# Step-by-step design of a helical minibinder against a bacterial MarR-family regulator

The target is a transcriptional regulator of the MarR family, from Bacteria.

Target sequence: MNKEDNLDLISAARFMDAVINMRNAIKQHFLQKIRHSELQDLTYEMFQVLAVLWKNKQMNQQDIANAIQKNKASMTPLIDNLCKRGLVSRMEDVNDRRNKIILLTEKGMQYQQIFRPMEDNFYKLLLSAISSKDLGFQANLLNRLANKAVTD

Starting binder, 79 residues: SIIQSMNEEQLKAVVRALFAKIRSLVRQQKEANARGEGSPSNPATQERERLANEAIRLLILYYERLQEVRREKARREGQ

Predicted starting complex, target first:
Amino acid sequence: MNKEDNLDLISAARFMDAVINMRNAIKQHFLQKIRHSELQDLTYEMFQVLAVLWKNKQMNQQDIANAIQKNKASMTPLIDNLCKRGLVSRMEDVNDRRNKIILLTEKGMQYQQIFRPMEDNFYKLLLSAISSKDLGFQANLLNRLANKAVTD
Amino acid sequence: SIIQSMNEEQLKAVVRALFAKIRSLVRQQKEANARGEGSPSNPATQERERLANEAIRLLILYYERLQEVRREKARREGQ
Repeated sequence: MNKEDNLDLISAARFMDAVINMRNAIKQHFLQKIRHSELQDLTYEMFQVLAVLWKNKQMNQQDIANAIQKNKASMTPLIDNLCKRGLVSRMEDVNDRRNKIILLTEKGMQYQQIFRPMEDNFYKLLLSAISSKDLGFQANLLNRLANKAVTD
Repeated sequence: SIIQSMNEEQLKAVVRALFAKIRSLVRQQKEANARGEGSPSNPATQERERLANEAIRLLILYYERLQEVRREKARREGQ
């Protein structure tokens, strides 16, 4: 392996480490904000479920599991806990009774209103360091690389 | 009330329509986001959210009534 090939691999390793560090930083940022808010009763896993439902309002349990990268077996107790807190409701799809639909409740939507300022502040933080155009370019790059990794 | 007088098939139809309404509002919001028109301050975004919240409230109400009607039917047929 020549010197130029070693530099290419070092650059790839540095890129991968940076992506992992950014993902972990985002997680720790929102955990810290949640812990010091009216949302403090949420575990990170409960927050992940709510975050996808805030965008979609209703999803079947498998689609939620796929979106937050959890296996199906770990989803049932997580959804049960959210139901007990009144944040989501479990319903049968009238077209297919075996398909359970998880629906965001009014209380779950109220939680979104509490979270929204935290999210907006994080977006402002990103925009203080990088332009909107460059953020969009980086998002497209990361999505393209993620698709290559999944399909290859 | 109107809900109390509905039979199982009427309740299923309403529940199905409410699920579809919510799906449609979510799809409209995603399309607006893709066009750069999905800001939370946009009146159209606020109206879609208001309509979705109302549809969710109604969905829960009608679904609970549907389950009551199903339970009553099961009791009668089990006797």

Both the structures and the binding outcomes described here come from computer models; nothing was measured at the bench.

Step 1. Three swaps go into the starting binder: Ser24Tyr and Val26Ala on its first helix, and Ile56Val on its second. Following these swaps, the target is predicted to be bound far worse than by the running best, which stays the starting design. Val26 had packed against the target's Asn56 and Lys57, and Ala26 only grazes Asn56. Val56 keeps Lys57 and Met109 but loses Leu103, while residue 24 has no steady contact either way. The smaller side chains probably fill the surface less well, though the three effects can't be separated.

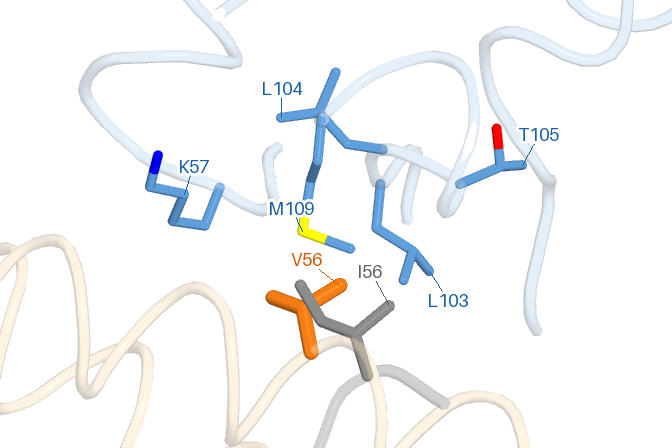
Close-up of Ile56Val, with the old side chain in gray, the new one in orange and target residues including Lys57, Leu103 and Met109 in blue. Here and below, any dashes link polar atoms that lie close in one sampled model; only those that persist from model to model count as bonds in the text.

Step 2. The swaps are Phe19Asn and Ile22Leu on helix 1 and Glu49Arg on helix 2. The triple variant is thought to leave this binder far less able to bind the target, so it is set aside. In the running best, Phe19 packs on Met91 and Ile101, Ile22 covers Lys57 and Gln58, and Glu49 forms a salt bridge with the target's Arg116. For the variant, the model finds no placement it trusts. One likely contributor is Arg49, which would bring positive charge towards Arg116.

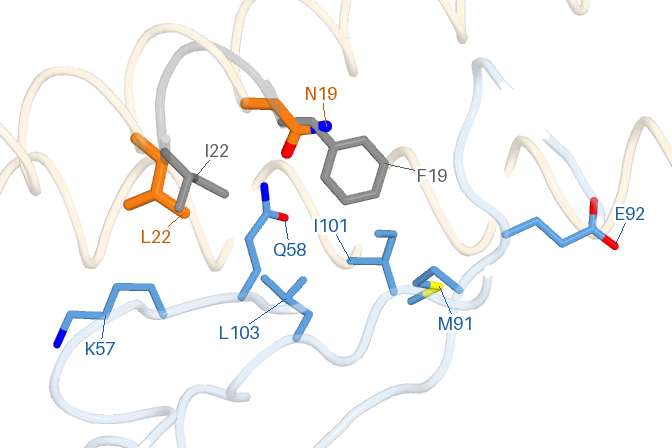
Close-up of Phe19Asn and Ile22Leu, with target residues including Lys57, Gln58, Met91 and Ile101.

Step 3. Phe19Met and Val26Ile on helix 1 are combined with Ile56Val on helix 2. Triple variant vs. the running best, predicted binding: advantage to the variant, so Met19, Ile26 and Val56 are carried forward. Met19 keeps the backbone hydrogen bond to Gln58, and Ile26 still packs on Asn56 and Lys57. Val56 now rests on Met109 alone, but the binder's Asn53 gains a hydrogen bond to Lys57 and its Arg57 packs on Met109. Other contacts are lost, including Lys30's hydrogen bond to Asn56, so the contact list doesn't clearly explain the gain. Val56 was also present in step 1, so it doesn't decide the outcome by itself.

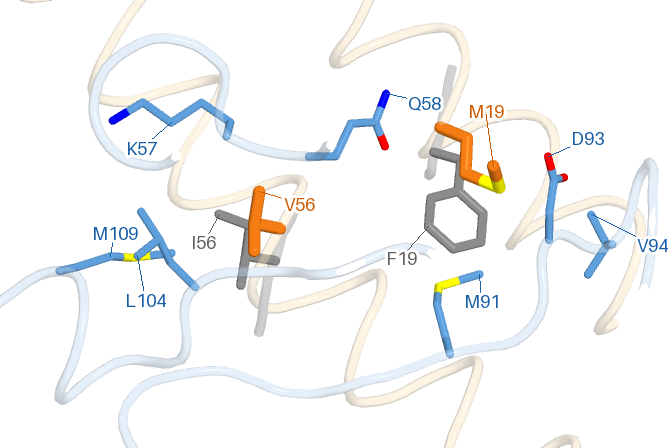
Close-up of Phe19Met and Ile56Val, with target residues including Lys57, Gln58, Met91 and Met109.

Step 4. Two neighbours on helix 1 change: Val14Thr and Val15Ile. Following this pair, the target is predicted to be bound better than by the running best, and Thr14 and Ile15 are kept. Residue 14 has no steady target contact before or after. Val15 had packed on Val94, in a target loop; Ile15 holds that contact and also reaches Met91, on a neighbouring strand. The larger aliphatic side chain plausibly helps by covering more greasy surface. Nearby, the binder's Lys12 now packs on Val94 and its Tyr63 on Glu92.

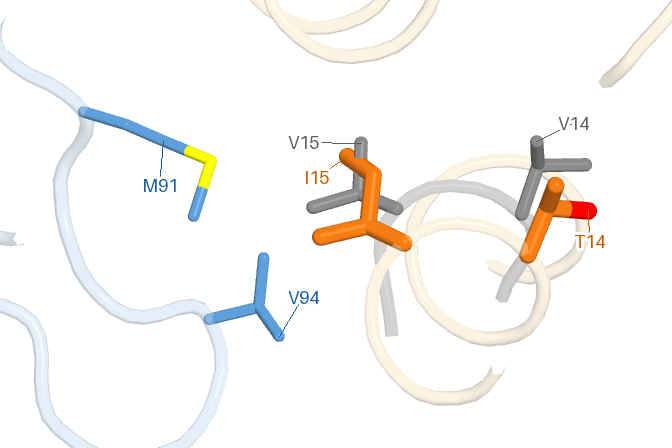
Close-up of Val15Ile and Val14Thr, with the target's Met91 and Val94.

Step 5. Ile15Tyr on helix 1 is paired with Ile60Gln on helix 2. The double variant is thought to leave this binder far less able to bind the target, and neither swap is kept. Tyr15 actually holds on to Met91 and Val94 and adds a side-chain hydrogen bond to the backbone of Glu92. Gln60, however, no longer packs firmly on Leu103, and the backbone bond from Met19 to Gln58 disappears. A polar side chain in a greasy spot is a plausible part of the problem, but the pair was tested only together.

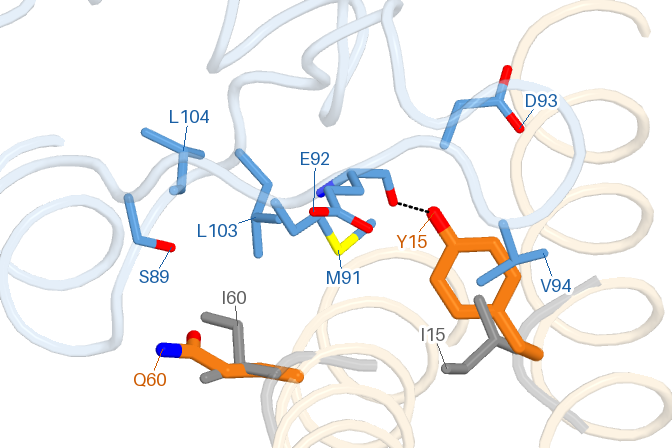
Close-up of Ile15Tyr and Ile60Gln, with target residues including Met91, Glu92, Val94 and Leu103.

Step 6. Both swaps fall on helix 2: Glu49Tyr and Ala52Ile. Double variant vs. the running best, predicted binding: a large advantage to the running best, which stands. There, Glu49 bridges to both Lys57 and Arg116 and hydrogen-bonds to Gln112, while little Ala52 sits against Lys57. The model can't settle on a bound arrangement for the variant, so there are no new contacts to read. Tyr49 lacks the negative charge that answers those two basic residues, which probably hurts; the bulkier Ile52 may add to it.

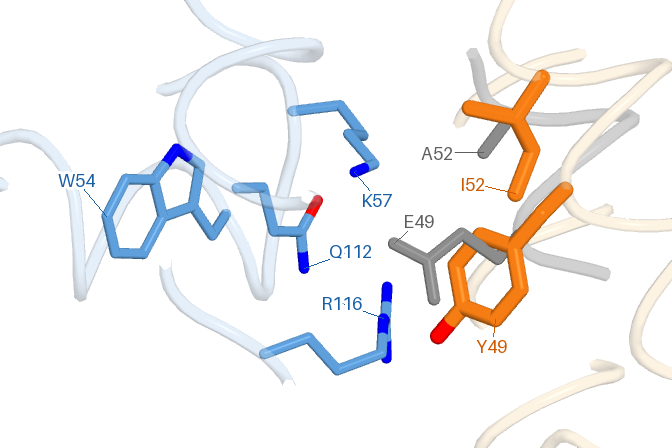
Close-up of Glu49Tyr and Ala52Ile, with the target's Trp54, Lys57, Gln112 and Arg116.

Step 7. Two large aliphatic residues are cut back, Ile26Ala on helix 1 and Leu59Ala on helix 2. Following these swaps, the target is predicted to be bound worse than by the running best, and both are dropped. Ile26 had packed on Asn56 and Lys57, and Leu59 on Met91 and Leu103; neither alanine makes a steady contact. Met19 and Val56 shift onto Leu103, which may make up for part of the loss. The likely cause is simply lost greasy surface.

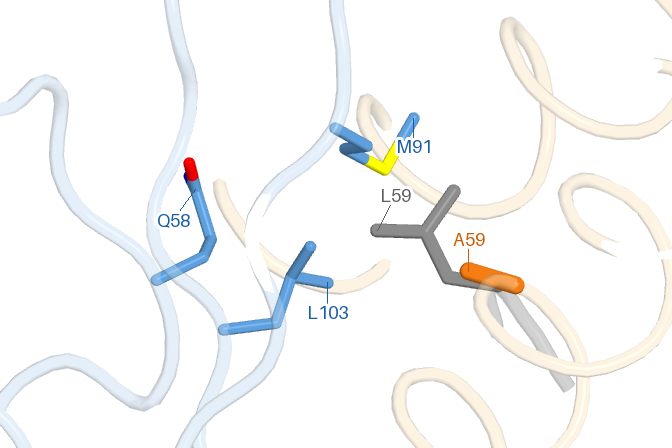
Close-up of Leu59Ala, with the target's Gln58, Met91 and Leu103.

Step 8. Met19Leu and Ile26Asn both lie on helix 1. The double variant is thought to leave this binder less able to bind the target, so Met19 and Ile26 remain. Leu19 packs on Gln58 and Ile101, but gives up Met91 and the backbone hydrogen bond to Gln58. Asn26 gains a side-chain hydrogen bond to the backbone of Asn56 and loses its packing on Lys57. The new polar contact apparently doesn't repay what the pair gives up.

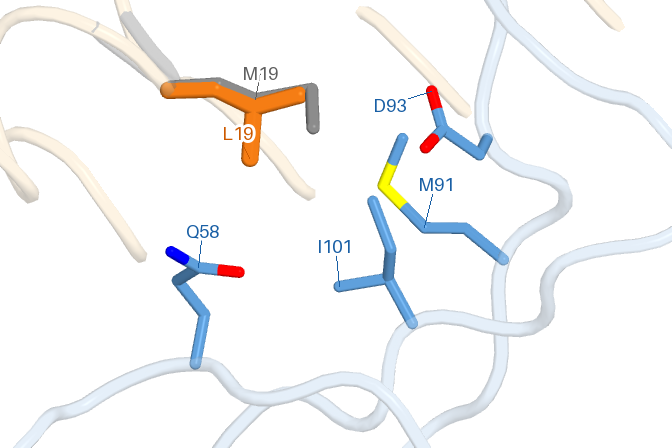
Close-up of Met19Leu, with the target's Gln58, Met91, Asp93 and Ile101.

Step 9. Arg16Glu and Arg23Leu each remove a positive charge from helix 1. Double variant vs. the running best, predicted binding: advantage to the running best, and the arginines stay. Glu16 repeats Arg16's contacts, packing on Val94 and hydrogen-bonding to Asn95, and residue 23 merely brushes Gln58 in both versions. Ala52 loses Lys57 and Tyr63 loses Glu92, both on the other helix. These contacts don't really explain the result.

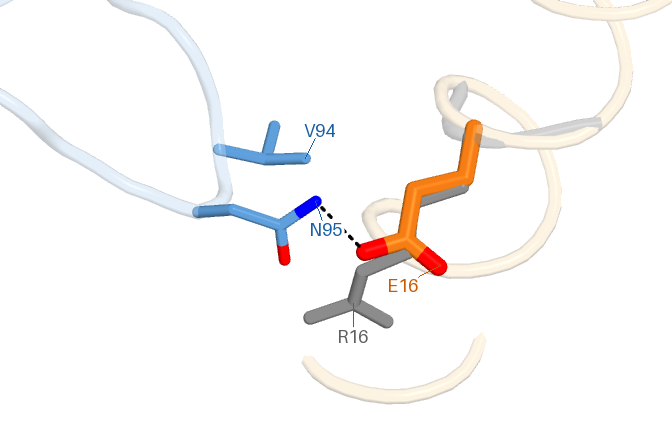
Close-up of Arg16Glu, with the target's Val94 and Asn95.

Step 10. Arg16Glu returns, now with Arg57Gln and Tyr63Phe on helix 2. Following these three swaps, the target is predicted to be bound far worse than by the running best, and none is retained. Glu16 again matches the contacts of Arg16. Gln57 still packs on Met109 but loses the salt bridge to Glu106. Phe63 packs on Met91 and Leu103, yet without a hydroxyl it can't make Tyr63's hydrogen bond to the backbone of Glu92. Losing those two polar links is the likeliest reason, with no way to say which matters more.

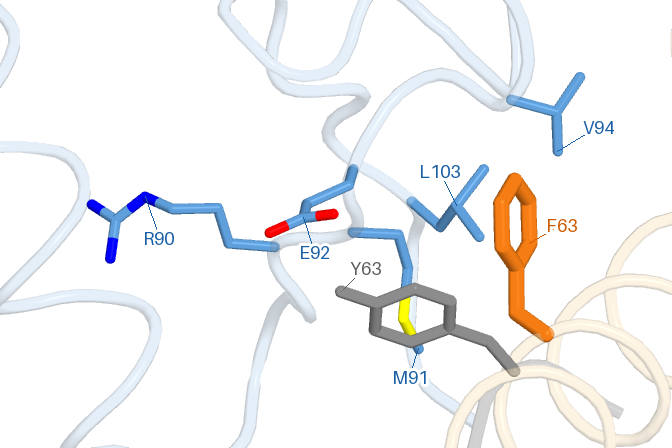
Close-up of Tyr63Phe, with target residues including Met91, Glu92 and Leu103.

Step 11. Arg23Phe on helix 1 joins Ala52Phe and Arg57Asp on helix 2. The triple variant is thought to leave this binder far less able to bind the target, and the running best is unchanged. No trustworthy bound pose emerges, so only the old contacts can be discussed: Ala52 on Lys57, and Arg57 pairing with Glu106 while packing on Met109. Asp57 would set a negative charge where Glu106 already supplies one, a probable source of repulsion.

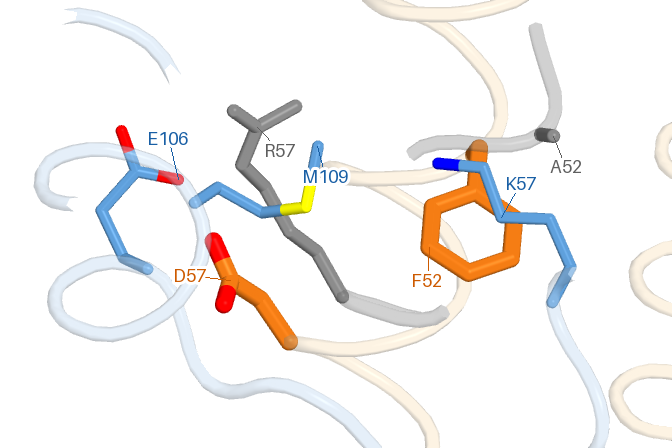
Close-up of Arg57Asp and Ala52Phe, with the target's Lys57, Glu106 and Met109.

Step 12. The swaps are Met19Ala on helix 1 and Glu49Gln on helix 2. Double variant vs. the running best, predicted binding: a large advantage to the running best, which keeps its Met and Glu. Ala19 retains the backbone hydrogen bond to Gln58 but not the packing on Met91. Gln49 hydrogen-bonds to Lys57 and Gln112, but being neutral it can't form salt bridges with Lys57 and Arg116. Arg57 also lets go of Glu106 and Met109. Lost charge pairing and lost bulk both probably count.

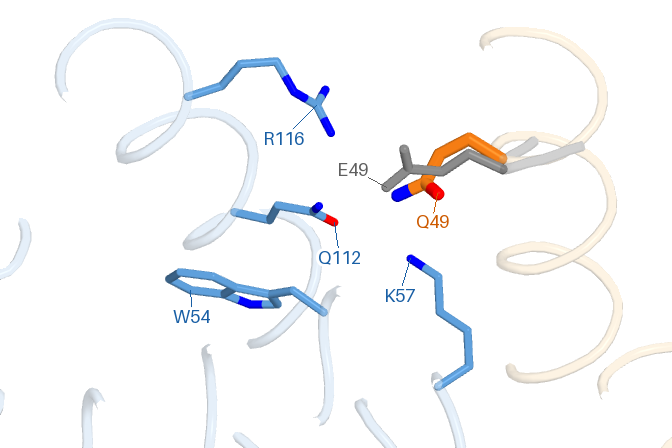
Close-up of Glu49Gln, with the target's Trp54, Lys57, Gln112 and Arg116.

Step 13. Ile15Val is added to the pair from step 7, Ile26Ala and Leu59Ala. Following this trio, the target is predicted to be bound far worse than by the running best, and all three are discarded. Ala26 and Ala59 again lack steady contacts, and Val15 keeps Val94 but loses Met91. Step 7 was worse by a smaller margin, and only Ile15Val separates the two variants. That comparison suggests the larger Ile15 earns its place, at least in this weakened background.

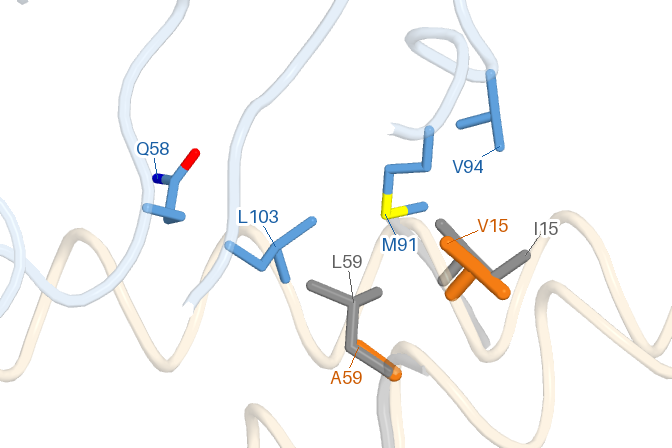
Close-up of Ile15Val and Leu59Ala, with the target's Gln58, Met91, Val94 and Leu103.

Step 14. Ile26Leu on helix 1 is tried with Arg57Phe on helix 2. The double variant is thought to leave this binder far less able to bind the target, so Ile26 and Arg57 stay. Leu26 packs on Asn56 but no longer on Lys57. Phe57 only skims Glu106, losing both the salt bridge and the packing on Met109. An uncharged ring can't replace arginine's pairing with Glu106, which is probably the heavier loss, though the swaps weren't separated.

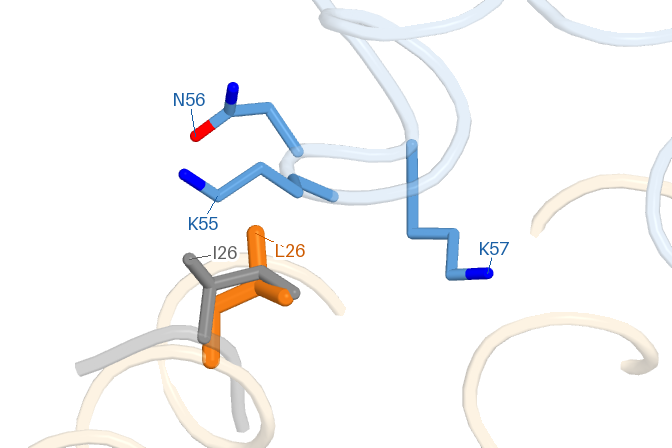
Close-up of Ile26Leu, with the target's Lys55, Asn56 and Lys57.

Step 15. Three helix 2 residues change: Val56Leu, Tyr63Thr and Leu66Ser. Triple variant vs. the running best, predicted binding: a large advantage to the running best, and none of the three is adopted. Leu56 in fact touches more, packing on Lys57, Leu104 and Met109. Thr63 keeps Met91 but loses Glu92, both the packing and the backbone hydrogen bond. Residue 66 contributes little in either form. The small Thr63 is the likelier culprit, since it gives up an aromatic ring.

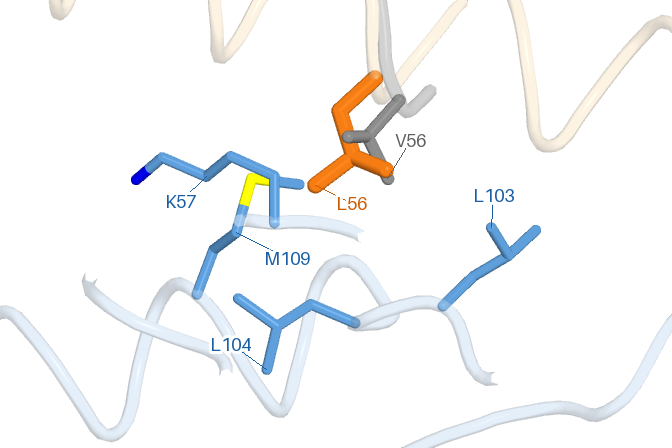
Close-up of Val56Leu, with the target's Lys57, Leu103, Leu104 and Met109.

Step 16. Met19Gln on helix 1 goes in with Leu59Ala on helix 2. Following these swaps, the target is predicted to be bound worse than by the running best, and they go no further. Gln19 holds the backbone hydrogen bond to Gln58 and adds a side-chain one, but loses Met91. Ala59 scarcely meets Met91 or Leu103. Extra polar contact with Gln58 seems not to offset the lost greasy packing.

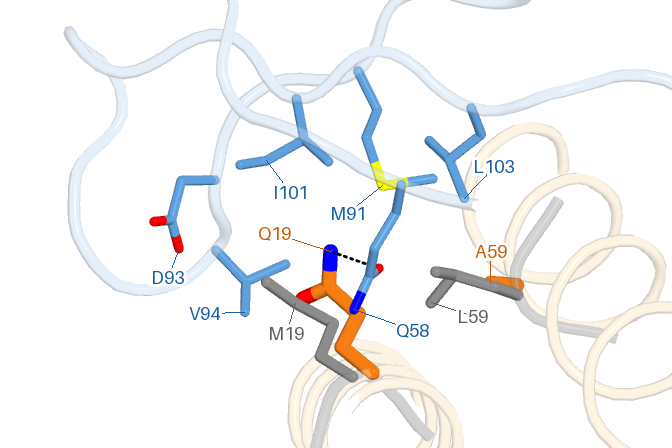
Close-up of Met19Gln and Leu59Ala, with target residues including Gln58, Met91 and Leu103.

Step 17. Asn53Ile and Leu59Tyr both sit on helix 2. The double variant is thought to leave this binder far less able to bind the target, so Asn53 and Leu59 are kept. Ile53 still packs on Met109 but can't hydrogen-bond to Lys57. Tyr59 covers Met91 and Leu103 just as Leu59 did, while Met19 loses its backbone bond to Gln58 and Ile15 leaves Met91. The bulkier ring may disturb its neighbours, but the contacts leave that uncertain.

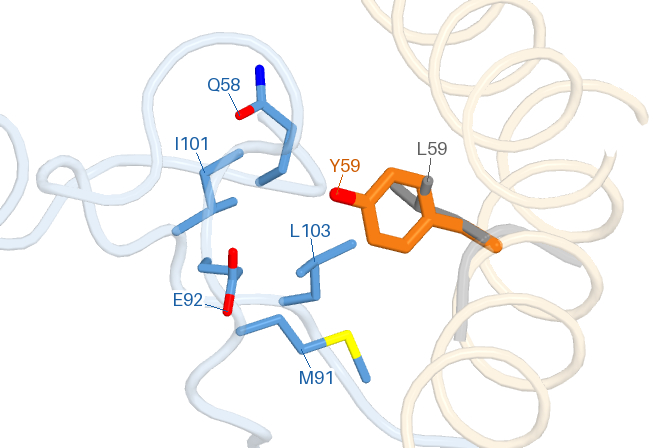
Close-up of Leu59Tyr, with target residues including Gln58, Met91, Ile101 and Leu103.

Step 18. Arg16Lys on helix 1 is combined with Glu49Tyr and Arg57Leu on helix 2. Triple variant vs. the running best, predicted binding: advantage to the running best. Lys16 packs on Val94 without the hydrogen bond to Asn95. Tyr49 packs on Lys57 but has no charge to offer it or Arg116, and Leu57 touches Glu106 and Met109 without a salt bridge. Losing the charge pairs at both ends of this patch is the probable reason.

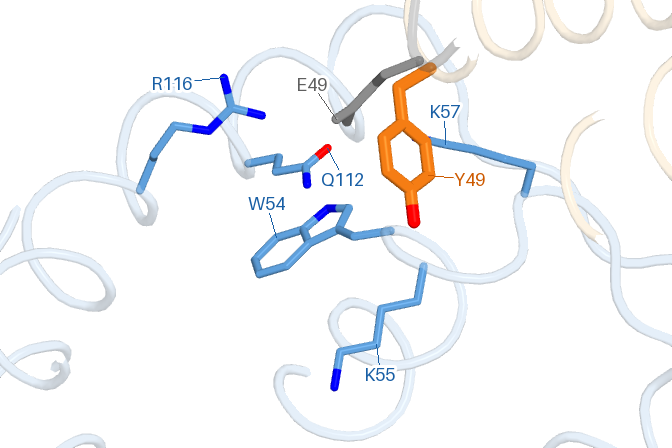
Close-up of Glu49Tyr, with target residues including Lys57, Gln112 and Arg116.

The overall best is therefore the design from step 4, carrying Val14Thr, Val15Ile, Phe19Met, Val26Ile and Ile56Val. It is predicted to bind far better than the starting binder.

Final binder sequence: SIIQSMNEEQLKATIRALMAKIRSLIRQQKEANARGEGSPSNPATQERERLANEAVRLLILYYERLQEVRREKARREGQ

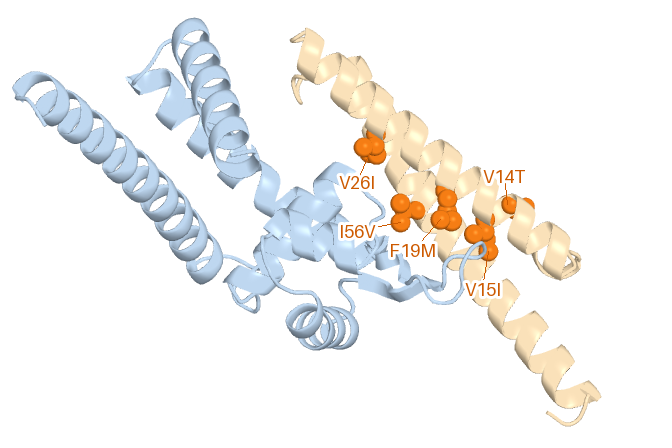
The whole final complex, with the target in pale blue, the binder in pale orange and the side chains that differ from the start as orange spheres.

What this target wants, as far as the predictions go, is a greasy center flanked by well-matched charges. On helix 1, they favor isoleucine at 15, against Met91 and Val94, and at 26, against Asn56 and Lys57; valine at 15 is the one loss that a comparison isolates. Methionine suits 19, where Asn, Leu, Ala and Gln all appear in losing combinations. On helix 2, leucine at 59 and isoleucine at 60 cover the Met91 and Leu103 surface, and valine at 56 is enough against Met109.

Around that center, the predictions favor glutamate at 49 facing Lys57 and Arg116, arginine at 57 facing Glu106, asparagine at 53 for Lys57, and tyrosine at 63, whose ring and hydroxyl both find partners. Arginine at 16 also looks worth keeping, though its contacts don't show why. What to avoid is neutralizing or reversing the charges at 49 and 57, trimming the greasy residues to alanine, or trading them for polar ones. Most of these swaps were tested in company, so the evidence for any single position is suggestive, not settled.